Shaping a minibinder against CheY

The surface in question lies on the chemotaxis protein CheY from Sphingobium. It consists of two helical stretches and adjoining loops, where alanines and larger hydrophobic side chains sit among acidic aspartates.

Target sequence: MAELPRILLVEDDSRVAARIADMLEEADYAVDGPYATLADGMAALATRFPAGAVLDLALRGSDAGLLADDLDAYGIPYVFCSGAARHAVTGTHPHTPVLTKPDGIRDIIGTLDRLMH

Starting binder, 93 residues: MENLSKKEEKDLEELLDFKAGIRKEIKKIRESPKKNEEKLRELREKAKAMAMFIYLYMKSPELREILFNFFKENKDDLEKLAEFVRDLWEREQ

Backbone model:
Amino acid sequence: MAELPRILLVEDDSRVAARIADMLEEADYAVDGPYATLADGMAALATRFPAGAVLDLALRGSDAGLLADDLDAYGIPYVFCSGAARHAVTGTHPHTPVLTKPDGIRDIIGTLDRLMH
Amino acid sequence: MENLSKKEEKDLEELLDFKAGIRKEIKKIRESPKKNEEKLRELREKAKAMAMFIYLYMKSPELREILFNFFKENKDDLEKLAEFVRDLWEREQ
Repeated sequence: MAELPRILLVEDDSRVAARIADMLEEADYAVDGPYATLADGMAALATRFPAGAVLDLALRGSDAGLLADDLDAYGIPYVFCSGAARHAVTGTHPHTPVLTKPDGIRDIIGTLDRLMH
Repeated sequence: MENLSKKEEKDLEELLDFKAGIRKEIKKIRESPKKNEEKLRELREKAKAMAMFIYLYMKSPELREILFNFFKENKDDLEKLAEFVRDLWEREQ
């Protein structure tokens, strides 16, 4: 089967989301999203499990933690993207890679490949 | 997200806590030495159904009383909860 692995992308900054989506597509990942809200990300996850996920820590409120908890429980690999290195969610998910915007995003494909293989 | 009354916020917290219980059971099975793959698949489908339940609760103010009442009356029957929410989900799509 030649179906591309699907990556759930939750990011509310449209310019960052477009850049990440382009990088994922160039690496032969299918993109599910981008979704700008927790609710839409949760609905996407409930509809079909992705092969991996990229979650923006700067989603409004503490919503990234709820989605990260689900991904952890389901065994779906994922990474955080952040404009800042510290966030309360990273304290409760200490083993999840955090890719700091803007420079850390260049490592997203290598990081996802490692987590999924 | 829709505005929630204080009562609706507490009811939503109860729904989220219930889903967290399913999530903890999934984790226990995944981490056990003898993984029961069939049970794991069953619980994952139920967790997806509860996520759909919570999504509908958050997005559909007109359904909140019906959704929460059904949950309270049937929280011990996960298959019945899952069937109910999937039927509603299909109508809302």

One target stretch runs from L38 to A46, with F49 just beyond, and the other from L66 to Y74. Each step alters the binder and is compared with the baseline, the best design so far. Every structure and outcome here is computed, and nothing has been measured in a laboratory.

What does R23K+A47I do? It exchanges one positive residue for another in binder helix 1 and adds bulk in helix 2. The starting design has no reliable placement on CheY, so its contacts are unknown.

Result: Computed binding goes down, and the baseline stays. The variant cannot be placed either, leaving no contacts to explain why.

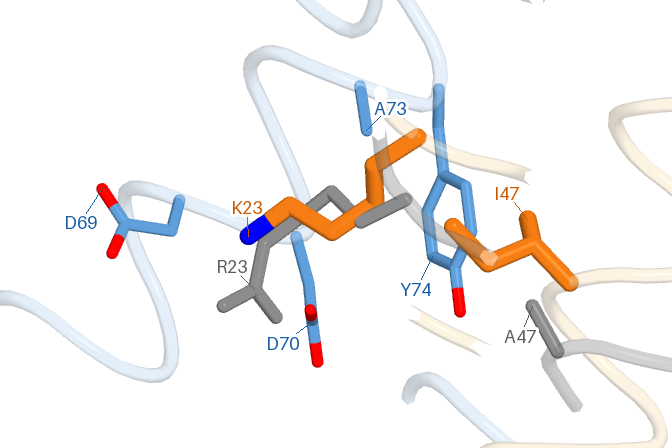
R23K+A47I near target D69, D70, A73 and Y74, with old side chains gray, new ones orange and target residues blue. Throughout, dashed lines are the polar contacts of just the one model drawn; some don't hold up in repeat predictions, and the text doesn't count them.

How about K19R+R44Q, which keeps a charge in helix 1 and removes one from helix 2?

Result: The pair is predicted to weaken binding and is dropped. With the placement still uncertain, the cause is unknown.

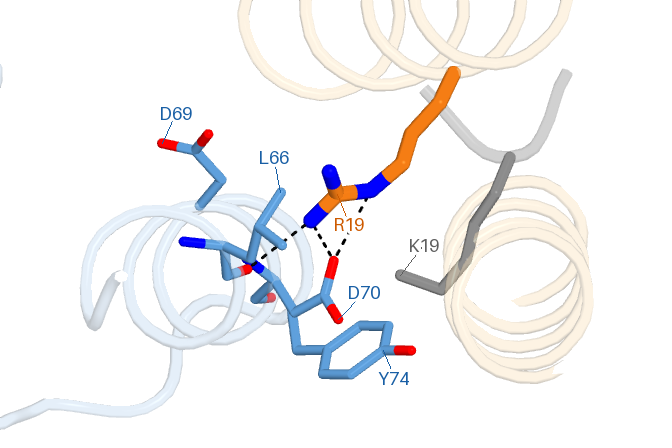
K19R near target L66, D69, D70 and Y74.

What follows from M52L+L81V, two hydrophobic exchanges in helices 2 and 4?

Result: Computed binding is about the same, and no dependable arrangement emerges. The start remains the baseline.

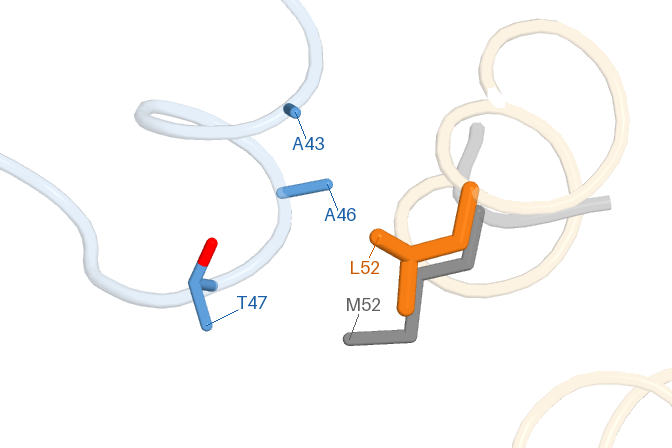
M52L beside target A43, A46 and T47.

What happens with K35P+R44Q+Y55S? It puts proline in a loop, while helix 2 loses a charge and an aromatic ring.

Result: Computed binding goes up sharply, and this becomes the baseline. The binder now has a defined position, with Q44 against target Y74 and S55 hydrogen-bonded to the backbone of target A39. P35 makes no lasting contact. A small serine may let the helices approach closely, though no substitution can take the credit alone.

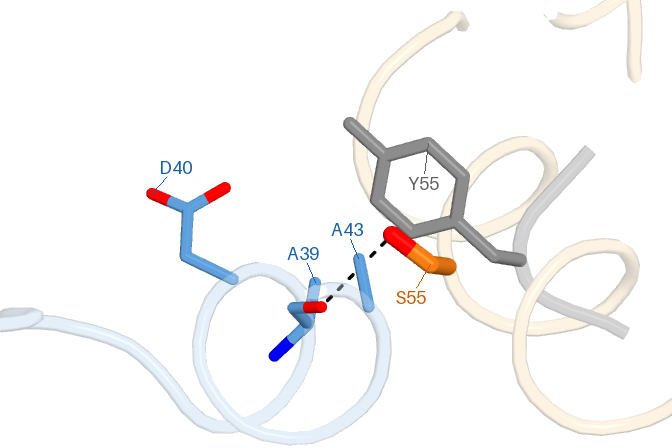
Y55S beside target A39, D40 and A43.

How does K19S+M52F+I54V fare? Binder K19 forms a salt bridge with target D70. In helix 2, M52 grazes target A46 and T47, and I54 rests on target M42.

Result: It is predicted to weaken binding greatly and is discarded. F52 lies against target A43, A46 and T47, and V54 still meets target M42, but S19 loses the bridge and binder K59 stops packing against target A39. The missing charge pair is a plausible cause, although the other substitutions may contribute.

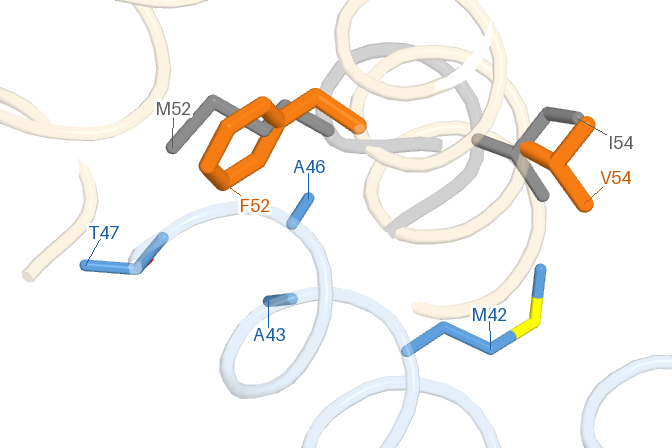
M52F+I54V with target M42, A43, A46 and T47.

What would you expect of N36D+A51G? Binder N36 is a loop residue without a regular target partner, while A51 in helix 2 lightly touches target M42 and A46.

Result: Computed binding goes up, and both substitutions are kept. D36 stays off the target, and G51 only brushes target M42. Binder K48 gains packing with target Y74, while L16 loses it with target L66. Removing a methyl group may let helix 2 settle differently, but the loop's new charge could also matter.

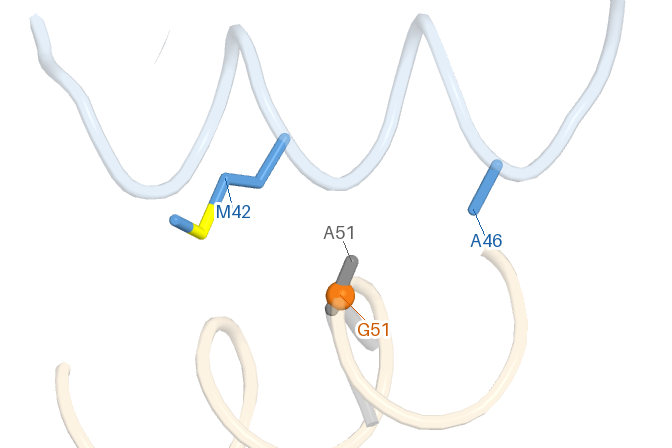
A51G beside target M42 and A46.

Where does K19Y+M58V+W89F lead? Binder K19 pairs with target D70, M58 in helix 2 covers target L38 and A39, and W89 in helix 4 leans on target A43.

Result: Computed binding goes down steeply, so the baseline stands. The variant can no longer be placed reliably. Giving up a charge pair while shrinking two packing residues probably removes too much support.

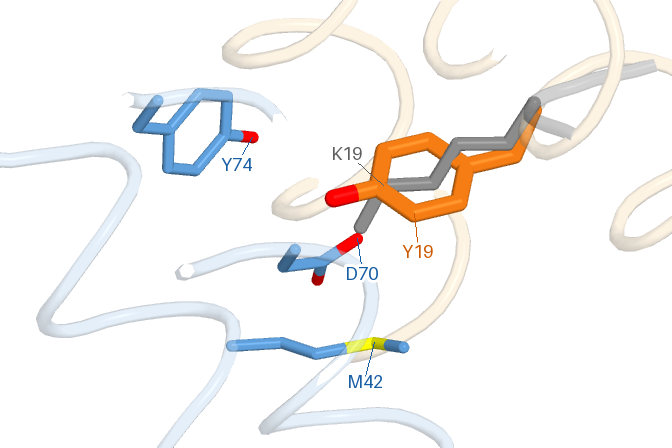
K19Y, laid onto the earlier design's pose, with target M42, D70 and Y74.

What if D36N+S55Y restores two starting residues? Binder D36 has no stable contact, while S55 bonds to the backbone of target A39 and nestles against target A39 and A43.

Result: The reversal is predicted to weaken binding greatly and is not kept. Y55 touches both alanines but lacks the hydrogen bond. Binder R23 gains packing with target D70, yet K48, M58 and K59 lose theirs with target Y74, L38 and A39, respectively. This suggests that the ring props helix 2 away, though position 36 changes too.

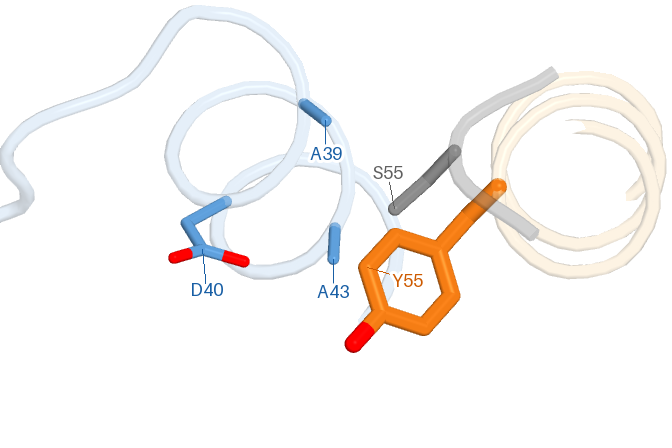
S55Y beside target A39, D40 and A43.

What does M52L do on its own? At this point binder M52 rests against target A46.

Result: Computed binding goes up, and leucine joins the baseline. L52 contacts target A43 as well as A46, and binder L16 returns to target L66. A compact branched side chain seems to suit these alanines. The earlier leucine came in a design with no settled placement, and phenylalanine came with the loss of K19, so neither was a clean test.

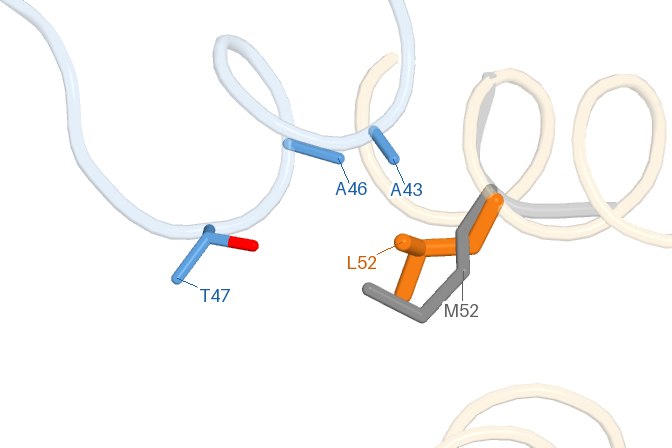
M52L with target A43, A46 and T47.

And A47G, which removes a helix 2 methyl group lying against target Y74?

Result: Computed binding holds about level, and the baseline is retained. G47 only skims the tyrosine. Binder I26 gains contact with target Y74 and K27 with target A73, while R23 loses a salt bridge to target D69. These shifts may cancel.

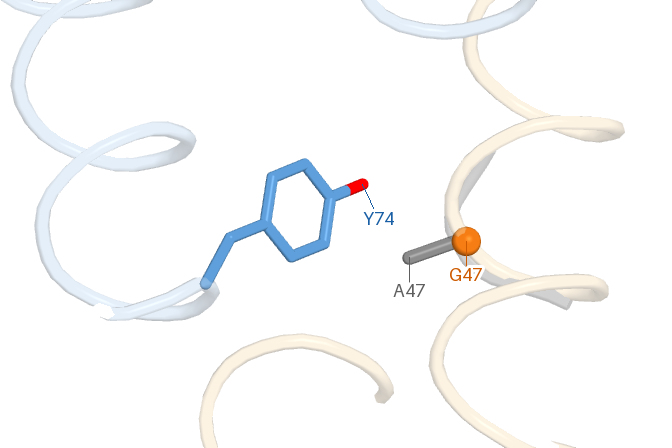
A47G beside target Y74.

What comes of K19R+K48R+K59E? Binder K19 pairs with target D70. In helix 2, K48 lies across target A46, F49 and Y74, while K59 touches target A39 and forms a salt bridge with target D40.

Result: Computed binding goes down a long way, and the set is rejected. No trustworthy placement remains. Glutamate facing target D40 would probably be repelled, but the bulkier arginines may share the blame, and K19R was also in an earlier losing pair.

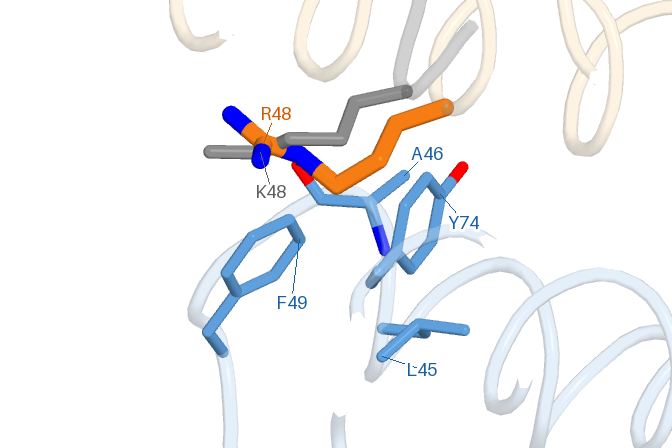
K48R among target L45, A46, F49 and Y74.

How does L16V+R30L+K59N compare? In helix 1, L16 meets target L66, and R30 brushes target D72 through G75. Binder K59 still engages target A39 and D40.

Result: These substitutions are predicted to weaken binding severely and are left behind. V16 keeps its partner, L30 grazes only target A73, and N59 offers target D40 a hydrogen bond in place of the salt bridge. Binder S55 gains packing with target A43, but M58 leaves target L38. Losing two positive charges beside an acidic surface is a likely cost.

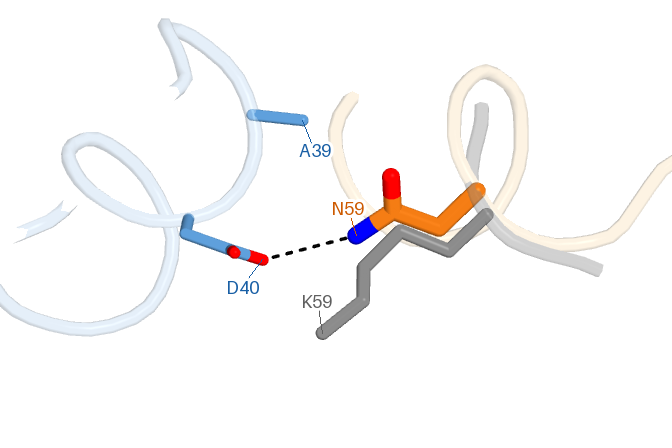
K59N beside target A39 and D40.

What is the effect of N3G, in a loop at the binder's amino end, where asparagine has no persistent target contact?

Result: Computed binding is essentially unchanged, and N3 stays. Glycine finds no partner either, consistent with a position outside the interface.

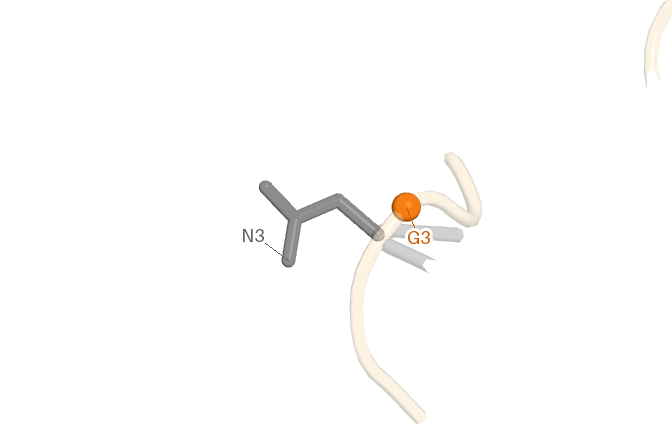
N3G, with no target residue close enough to draw.

What about I26A, which shortens a helix 1 side chain resting on target A73?

Result: Computed binding goes down sharply, so isoleucine remains. A26 has no steady hold on the target. Binder R30 gains a hydrogen bond to the backbone of target A73, and S55 packs against target A43, but these do not compensate. Since the substitution comes alone, it suggests that hydrophobic reach matters here.

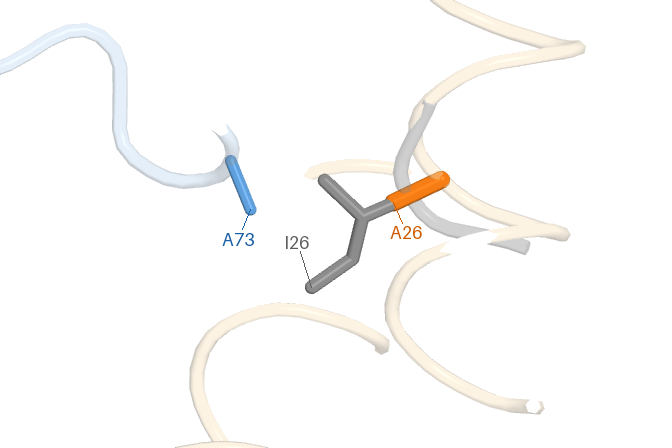
I26A beside target A73.

How does L12F+A47G turn out? Binder L12 in helix 1 has no regular target contact, and A47 sits against target Y74.

Result: The pair is predicted to strengthen binding and becomes the baseline. F12 has no regular contact either, and G47 just brushes the tyrosine. Binder K19 gains a hydrogen bond to target Y74, and I26 shifts from target A73 to Y74. Binder R23 trades its bridge with target D69 for a hydrogen bond to the backbone of target L66. Because A47G alone was neutral, F12 appears to contribute, perhaps by repositioning helix 1 and perhaps only alongside the glycine.

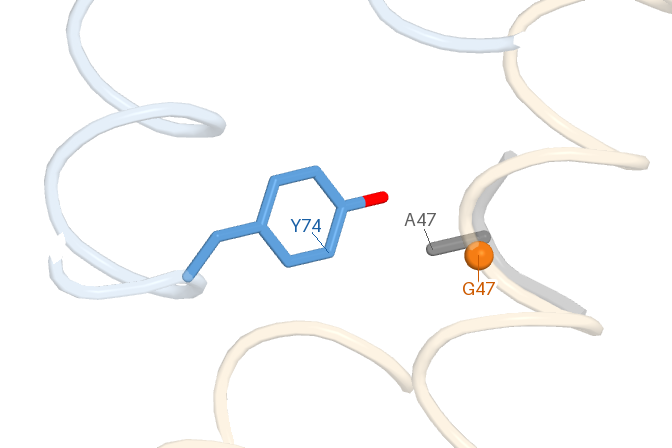
A47G next to target Y74.

What does K48Q change? Binder K48 packs against target A46 and F49, and its backbone hydrogen-bonds to target Y74.

Result: Computed binding stays about the same, and lysine is retained. Q48 preserves the packing and bonds to the backbone of target A46, while binder R30 loses its bond to the backbone of target D72. The charge at position 48 seems dispensable.

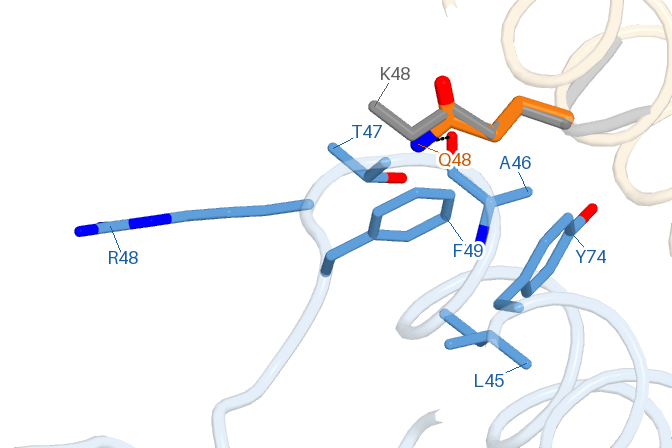
K48Q among target L45, A46, T47, R48, F49 and Y74.

The best design overall carries L12F+K35P+N36D+R44Q+A47G+A51G+M52L+Y55S. Its interface is confidently modelled, and its computed binding is far above that of the start.

Final sequence: MENLSKKEEKDFEELLDFKAGIRKEIKKIRESPKPDEEKLRELQEKGKAMGLFISLYMKSPELREILFNFFKENKDDLEKLAEFVRDLWEREQ

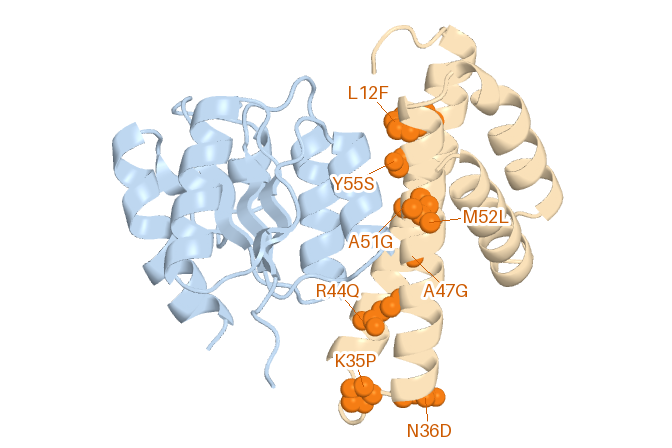
The whole final complex, with the target pale blue, the binder pale orange and side chains that differ from the start as orange spheres.

What, then, does this target want from a binder? The predictions favor positive side chains facing its aspartates, with binder K19 and R23 at target D70 and K59 at target D40. They favor a substantial hydrophobic residue at binder position 26, near target A73 and Y74, and leucine at 52, over target A43 and A46. Binder L16, I54, M58 and W89 supply further nonpolar packing, while the long polar K27, R30, Q44 and K48 line the region around target A73, Y74 and F49. Glutamine serves about as well at 48.

The favored designs also have small residues along binder helix 2: serine at 55, bonded to the backbone of target A39, and glycines at 47 and 51. Each arrived with other substitutions, and F12 suggests that residues away from the contact surface can help too. The predictions argue against trimming I26 and, on the less direct evidence of combined substitutions, against a bulky ring at 55, shrinking M58 and W89, or giving up the positive charges at 19, 30 and 59.